Interviewer: The target is flavodoxin from Vibrio, possibly just one domain of it, and the binder is a nanobody of 118 residues.

Target sequence: MNTKQLDCIDRKNRWLHDLVEVEFPTKESLEGRKLYFQRLEQLTYQEVDPDLLAKQELILSVDDIFRVDFHRLTVMYAILQSHHWVETREQELIVEYLSQIILTSDIDLYVGFKEGEPVGAAMICQDEETLLISDVITTNNLPLSQFVGDLIRKITSNKKLNKTVILES

Starting design: EVQLVESGGRLVRTGGSLRLSCAASGSTSSILLMGWFRQAPGKEREVVALITASGASTWHADFVKGRFTISRDNAKNTVYLQMNSLKPEDTAVYYCAAFTPDNLGGYWGQGTQVTVSS

Predicted complex (target, then binder):
Amino acid sequence: MNTKQLDCIDRKNRWLHDLVEVEFPTKESLEGRKLYFQRLEQLTYQEVDPDLLAKQELILSVDDIFRVDFHRLTVMYAILQSHHWVETREQELIVEYLSQIILTSDIDLYVGFKEGEPVGAAMICQDEETLLISDVITTNNLPLSQFVGDLIRKITSNKKLNKTVILES
Amino acid sequence: EVQLVESGGRLVRTGGSLRLSCAASGSTSSILLMGWFRQAPGKEREVVALITASGASTWHADFVKGRFTISRDNAKNTVYLQMNSLKPEDTAVYYCAAFTPDNLGGYWGQGTQVTVSS
Repeated sequence: MNTKQLDCIDRKNRWLHDLVEVEFPTKESLEGRKLYFQRLEQLTYQEVDPDLLAKQELILSVDDIFRVDFHRLTVMYAILQSHHWVETREQELIVEYLSQIILTSDIDLYVGFKEGEPVGAAMICQDEETLLISDVITTNNLPLSQFVGDLIRKITSNKKLNKTVILES
Repeated sequence: EVQLVESGGRLVRTGGSLRLSCAASGSTSSILLMGWFRQAPGKEREVVALITASGASTWHADFVKGRFTISRDNAKNTVYLQMNSLKPEDTAVYYCAAFTPDNLGGYWGQGTQVTVSS
């Protein structure tokens, strides 16, 4: 991975780290950040072919995927992300941490719905050369690659993407 | 299952105060987040305040910041909304909600009407 792709990743990770860089962070939100970043350190970044992913059979339409711009969608995002952990205590800490997103919305978060239920979420960070898809989770047996493909269709409005696509998984 | 019962909504004058309560019962140990939402006639439901299961973190919408305070009593599984300096635009049905890993759309109460007169 080259230096330009690393800059996009660094910007995203700095934003996540700084969610709790406030005057009086809660003990729980700091523990949640530690837990979140421990998982993040086990993930890898891979370049993916957006055209190949977008050609997959649609599971979710573009009208079933929403950019997070309401507090309720941020709640759903945080609780979806907590499913990466099994222990209830860990889920509570992740929600404590990620709920800080409610106070800001400078990064693109998405939630996908199937039959009225939230079934997937992801974070999008991009610049002129790179589109980074990270923080990806799916539930209800929705395949991760198909959700990513549906998300790309939503973001591009089915138009050609002239950027390197990086997937964190 | 989680059941939520709101209470405390009534008619108050501008500048007045009111405290709403939401008692949770059932599978309350699974709750990750609770909050208060409101819906005025002809408007979409909007978040007023949120509180984590521990009670350590709270969030308040900008339009109520400094006037409303969410809190909880974990021993009673009850969440409160203290509403001060009420304005006519605070008139709405106020709903309590609880969010669990297995119900991301949330459990909702029936709502309690708050009416602020001039």

How does this design sit on the target?

Designer: Every structure and binding effect here is a computed estimate, presumably reasonable but not measured. Numbering is sequential along each chain, with no antibody scheme.

The nanobody covers a mostly helical surface. In CDR1, L32 rests against target I79, Q91, E92 and V95, and L33 against target V75. In CDR2, T52 and S57 hydrogen-bond to target E96, while L50 meets target V75, A56 meets target T26, and W59 lies along target S99, Q100, I102 and L103. CDR3 contributes F99, P101 and L104, around target V75, I79, L80, H83 and P118. Framework residues F37 and V47 touch target R72 and H71, respectively.

Interviewer: Each trial mutates the incumbent, the best binder so far. What does S57→D + P101→Q do?

Designer: It is predicted to diminish binding greatly. Binder S57 hydrogen-bonds to target E96, and the backbone of binder P101 to target H83. The variant cannot be placed reliably, so its contacts are unknown. Aspartate may repel the glutamate, but the two mutations cannot be judged separately.

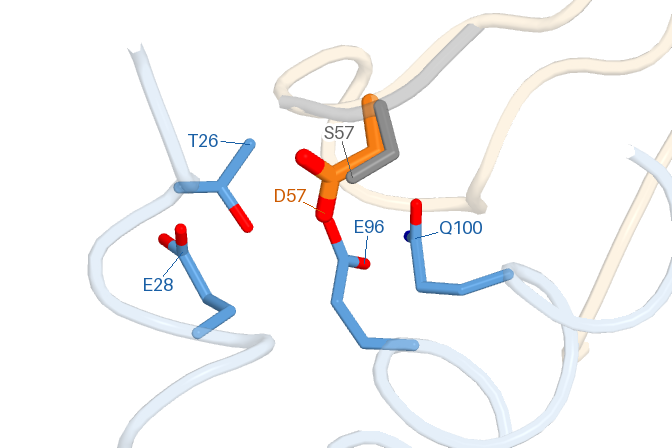
S57→D laid onto the incumbent's pose, with the old side chain gray, the new one orange, and target T26, E28, E96 and Q100 blue. Dashes in these pictures mark polar contacts in a single prediction; some don't hold up in repeat predictions, and the text doesn't count them.

Interviewer: What about T52→S?

Designer: That is predicted to be damaging. Binder T52 both hydrogen-bonds to target E96 and presses against it. Serine keeps the hydroxyl but lacks the methyl group, so lost packing is a plausible cause, though the new pose is uncertain.

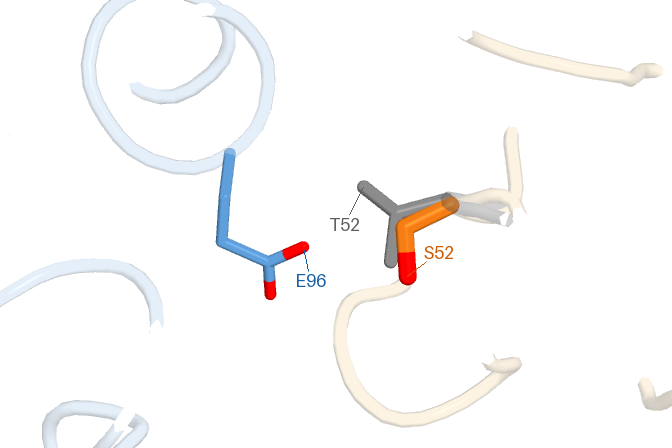
T52→S overlaid on the incumbent's pose, beside target E96.

Interviewer: And L33→I + A56→S?

Designer: The pair is predicted to diminish binding. In the incumbent, L33 contacts target V75 and A56 contacts target T26. Isoleucine branches nearer the backbone and serine adds polarity. Either could disturb the fit, and there is no dependable structure to say which.

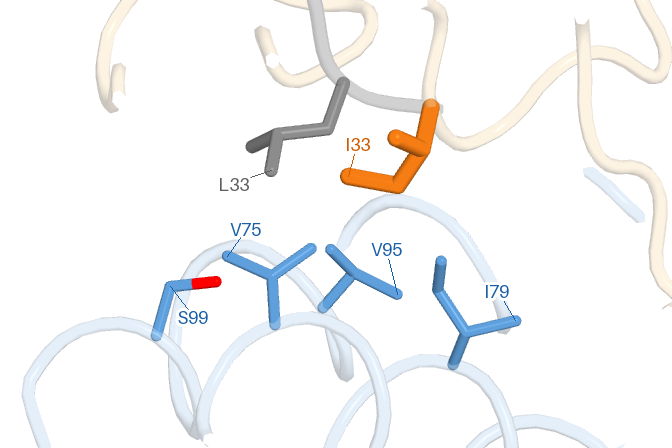
L33→I among target V75, I79, V95 and S99.

Interviewer: How does L33→I + L104→E fare?

Designer: It too is predicted to be damaging. Binder L104 lies on a nonpolar patch made of target I79, L80 and P118, where burying a charge would probably be costly. However, the variant's placement is unresolved, and the isoleucine near target V75 may share the blame.

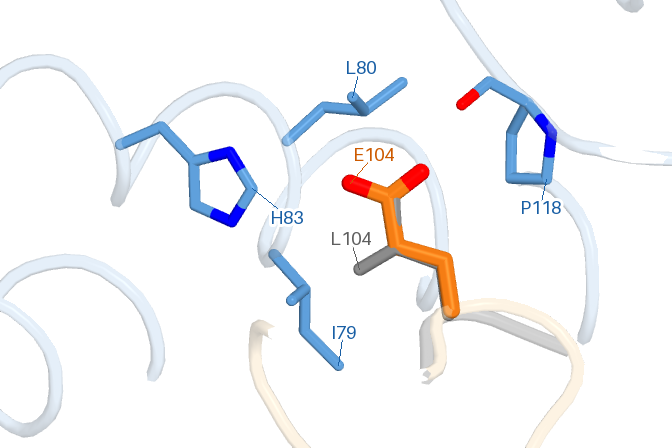
L104→E superimposed on the incumbent's pose, with target I79, L80, H83 and P118.

Interviewer: What happens with F99→Y + P101→R?

Designer: Binding is predicted to diminish. Binder F99 sits against target V75 and I79, hydrophobic side chains that offer a tyrosine hydroxyl no partner. Arginine, meanwhile, replaces the proline whose backbone bonds to target H83. With no trustworthy new contacts, both remain suspects.

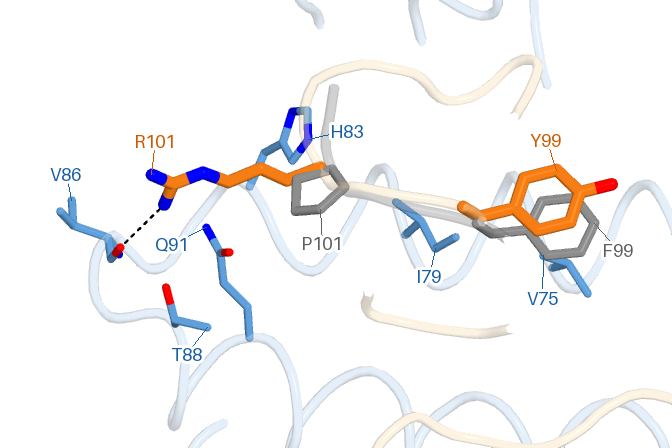
F99→Y + P101→R near target V75, I79, H83 and Q91.

Interviewer: What about A56→N?

Designer: This mutation is predicted to be severely damaging. The binder's alanine puts just a methyl group against target T26. No clear pose emerges for the variant, but I infer that a larger, polar amide fits that spot poorly.

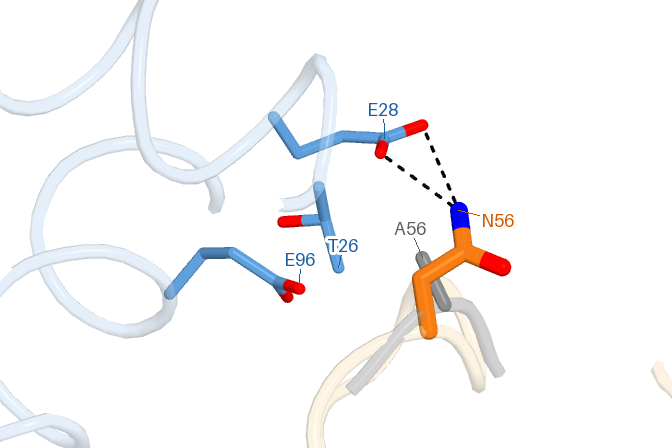
A56→N beside target T26, E28 and E96.

Interviewer: And P101→R on its own?

Designer: It is predicted to diminish binding, so the arginine is unfavorable even without F99→Y. Proline restricts the binder's backbone and may hold it ready for the hydrogen bond to target H83. Arginine would relax that restraint, although where the loop then settles is unclear.

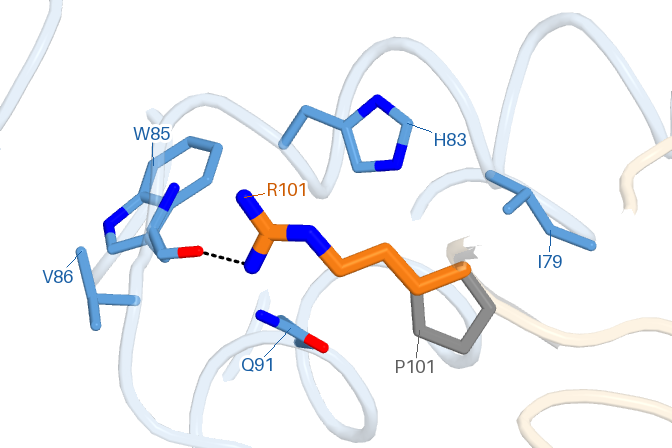
P101→R with target I79, H83, W85, V86 and Q91.

Interviewer: What does A56→S do alone?

Designer: It is predicted to be damaging. The variant's geometry is in doubt, but even an added hydroxyl seems unwelcome beside target T26, in keeping with the asparagine result. This could account for the loss with L33→I + A56→S, leaving the isoleucine's own effect unknown.

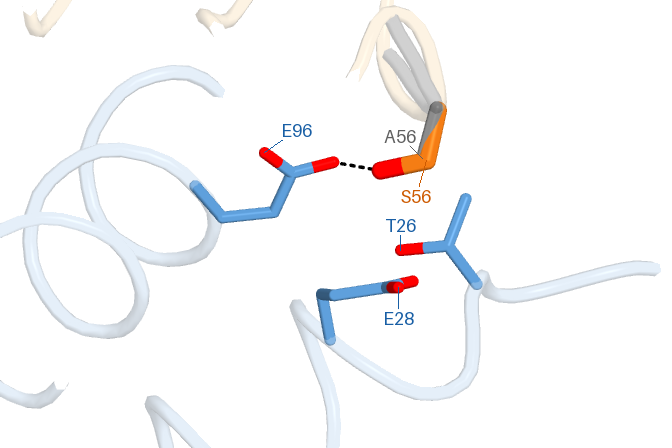
A56→S next to target T26, E28 and E96.

Interviewer: How about L32→W + L104→I?

Designer: Together they are predicted to diminish binding sharply. Binder L32 nestles among target I79, Q91, E92 and V95, where tryptophan may be too bulky. Isoleucine also reshapes the side chain facing target L80 and P118. No reliable model of the complex separates these possibilities.

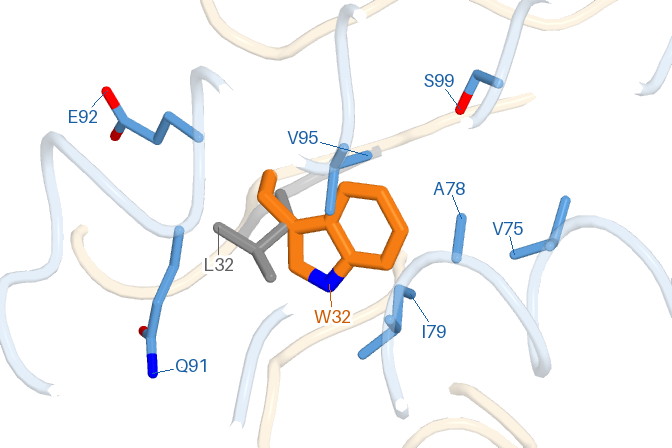
L32→W laid onto the incumbent's pose, amid target I79, Q91, E92 and V95.

Interviewer: What comes of T52→K + A56→Y?

Designer: The prediction is that this is very damaging. Lysine might seem a natural partner for target E96, but it removes the threonine's short-range hydrogen bond, while tyrosine puts a large ring where alanine meets target T26. Crowding is a reasonable guess, with no firm pose to confirm it.

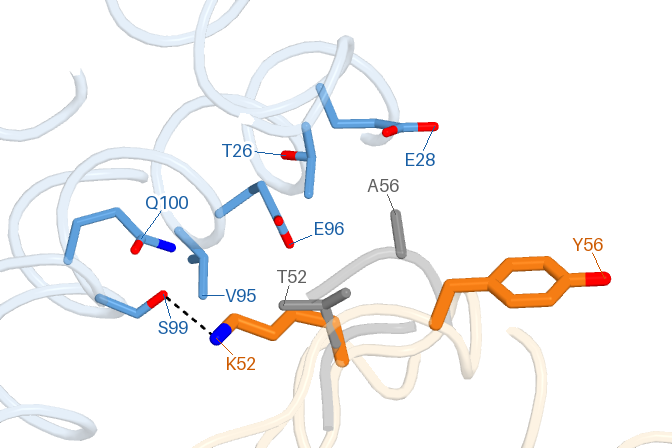
T52→K + A56→Y near target T26, E28, E96 and S99.

Interviewer: And S54→N + L104→F?

Designer: Predicted binding diminishes steeply. Binder S54 only grazes target E28 and E96, whereas binder L104 is seated on target I79, L80 and P118. Phenylalanine is hydrophobic too, but its ring may not fit. The variant's position is undetermined, and the asparagine could also contribute.

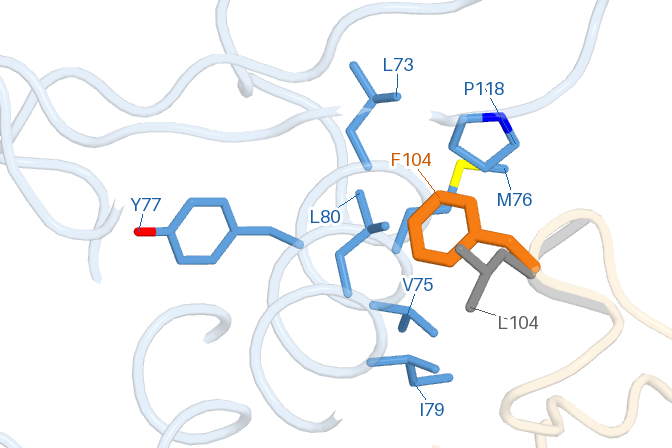
L104→F overlaid on the incumbent's pose, with target M76, I79, L80 and P118.

Interviewer: What about S54→A + G105→N?

Designer: This is predicted to boost binding, and the variant becomes the incumbent. Binder A54 now rests against target E28 and E92, where serine made little contact. Binder G105 merely brushed target M76, but N105 hydrogen-bonds through its backbone to target R72 and also bonds to the backbone of target G116. Both positions gain contacts, so neither gets sole credit.

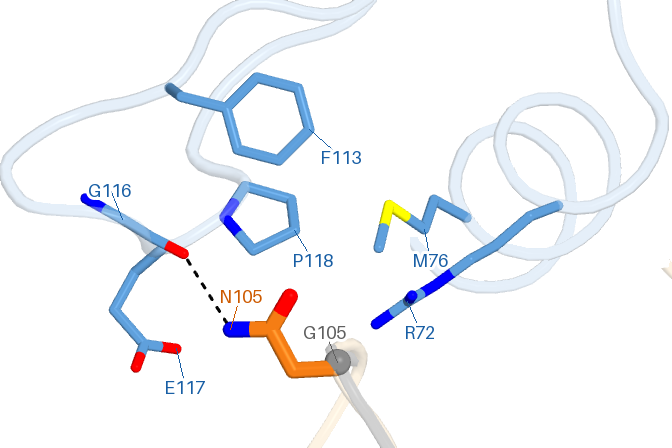
G105→N among target R72, M76, G116, E117 and P118.

Interviewer: On that new incumbent, what does T52→S + A56→S do?

Designer: It is predicted to be highly damaging. Binder T52 still bonds to and leans on target E96, which binder A56 now just skims. The new contacts cannot be assigned, but each mutation was unfavorable alone in the starting design, so their costs may add up.

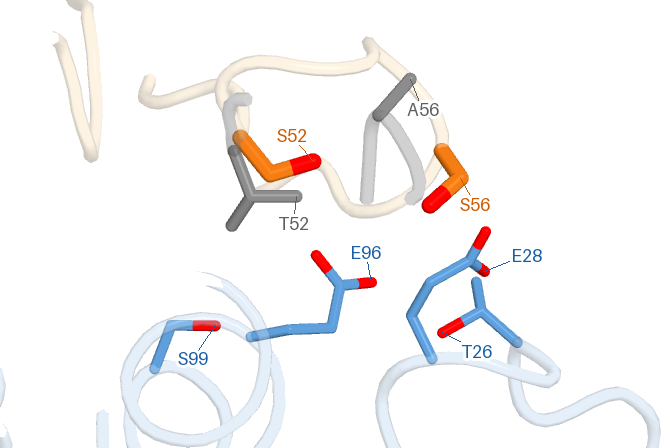
T52→S + A56→S superimposed on the incumbent's pose, with target T26, E28, E96 and S99.

Interviewer: How does S57→Y fare?

Designer: It is predicted to diminish binding greatly. The binder's serine offers a hydroxyl to target E96. Tyrosine carries its hydroxyl much farther from the backbone and probably cannot make the same bond, though no convincing pose is available to check.

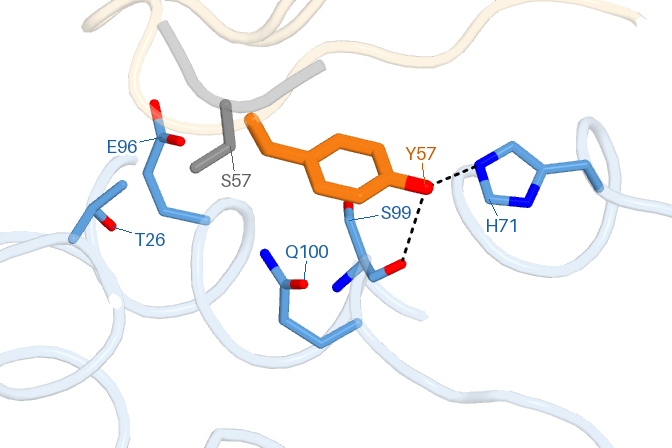
S57→Y near target T26, H71, E96, S99 and Q100.

Interviewer: And L33→P?

Designer: That is predicted to be severely damaging. Binder L33 reaches target V75. Proline is shorter, lacks a backbone NH and restricts the chain, so it could lose that contact or distort CDR1. The modelled arrangement is too uncertain to tell.

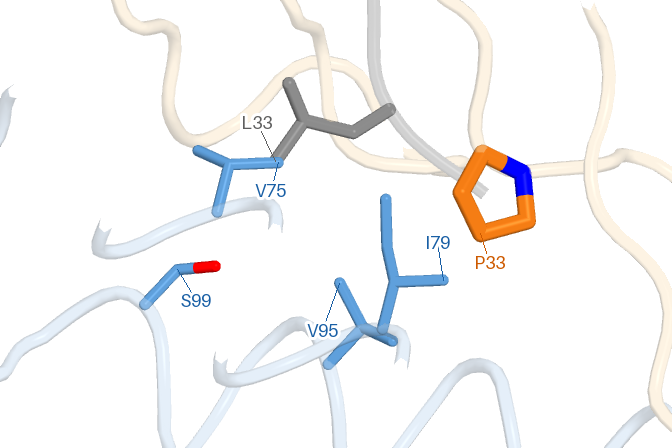
L33→P with target V75, I79, V95 and S99.

Interviewer: What happens with S29→Y + N105→K?

Designer: The pair is predicted to be tolerated, with binding about unchanged, so the incumbent stays. Binder position 29 hardly reaches target T88 and E92 with either side chain. Binder K105 keeps the bond to the target G116 backbone, adds a salt bridge to target E117 and contacts target P118, but loses the backbone bond to target R72. The gains and losses may cancel.

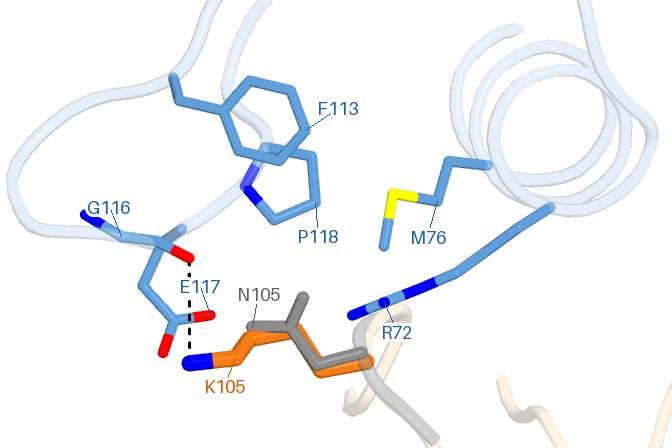
N105→K beside target R72, G116, E117 and P118.

Interviewer: What about L104→P?

Designer: It is predicted to boost binding strongly and is carried forward. Binder P104 keeps the leucine's contacts with target I79 and P118 but gives up target L80, while binder N105 gains packing against target P118. Those contacts alone do not explain so large a gain. Proline may stiffen CDR3 in a suitable shape while remaining nonpolar.

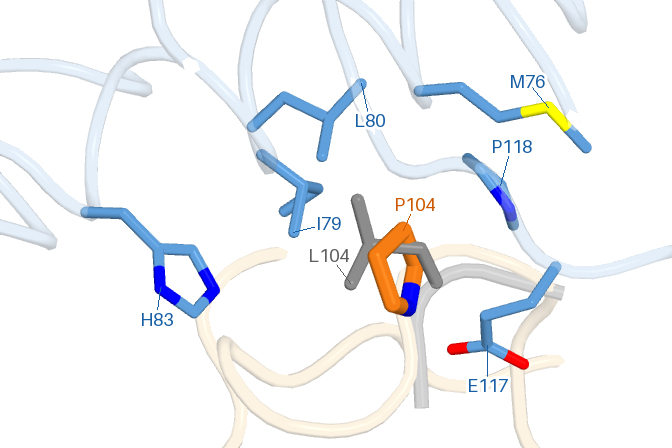
L104→P among target I79, L80, H83 and P118.

Interviewer: And P104→N?

Designer: This is predicted to be very damaging. Binder N104 hydrogen-bonds to target H83 and the backbone of target P118, and still lies against the latter, but no longer packs against target I79. The new bonds apparently cannot repay the lost nonpolar contact and ring restraint.

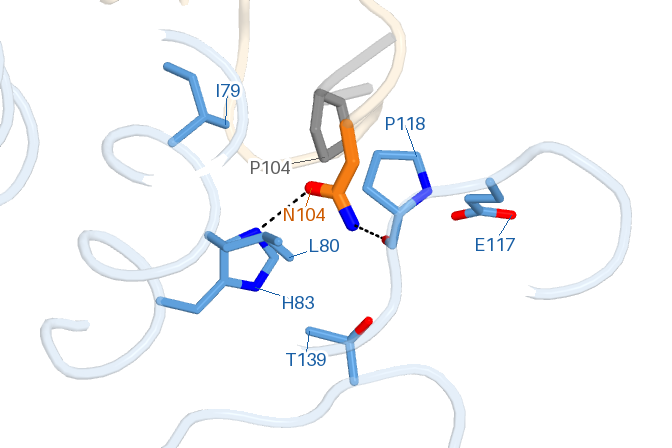
P104→N with target I79, L80, H83 and P118.

Interviewer: Which design comes out best overall?

Designer: The one carrying S54→A + L104→P + G105→N, a combination predicted to be highly advantageous compared with the start.

Final design: EVQLVESGGRLVRTGGSLRLSCAASGSTSSILLMGWFRQAPGKEREVVALITAAGASTWHADFVKGRFTISRDNAKNTVYLQMNSLKPEDTAVYYCAAFTPDNPNGYWGQGTQVTVSS

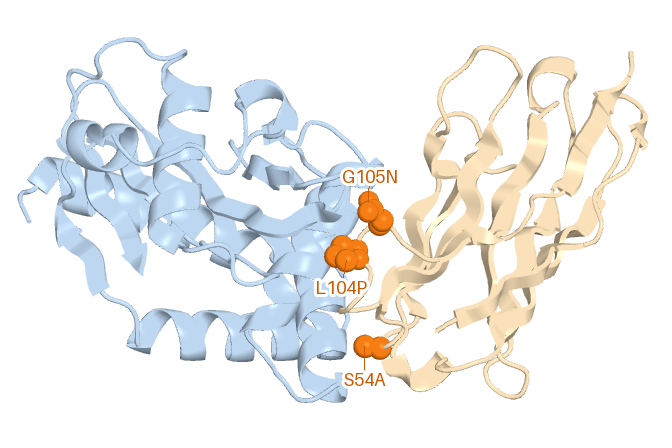
The whole final complex, with the target pale blue, the binder pale orange, and the side chains that differ from the start as orange spheres.

Interviewer: What does this target want from a binder?

Designer: The predictions favor nonpolar cover over target V75, I79 and V95, supplied by binder L32, L33, L50 and F99. Around that core, binder F37 and W108 meet target R72, and binder V47 and W59 meet target H71, though no trial tests those supporting residues.

In CDR2, they favor threonine at binder position 52 and serine at 57, both bonding to target E96, with alanine at 56. Bulk or charge fares poorly at the positions where it is tried, and even serine is unfavorable at 52 or 56.

In CDR3, they favor proline at binder position 101, by target H83, and at 104, against target I79 and P118. Binder N105, reaching the target G116 backbone, is favored together with binder A54, and lysine at 105 appears acceptable in the one pairing tried. The predictions argue against proline at binder position 33, and against trading the compact nonpolar contact at 104 for extra hydrogen bonds.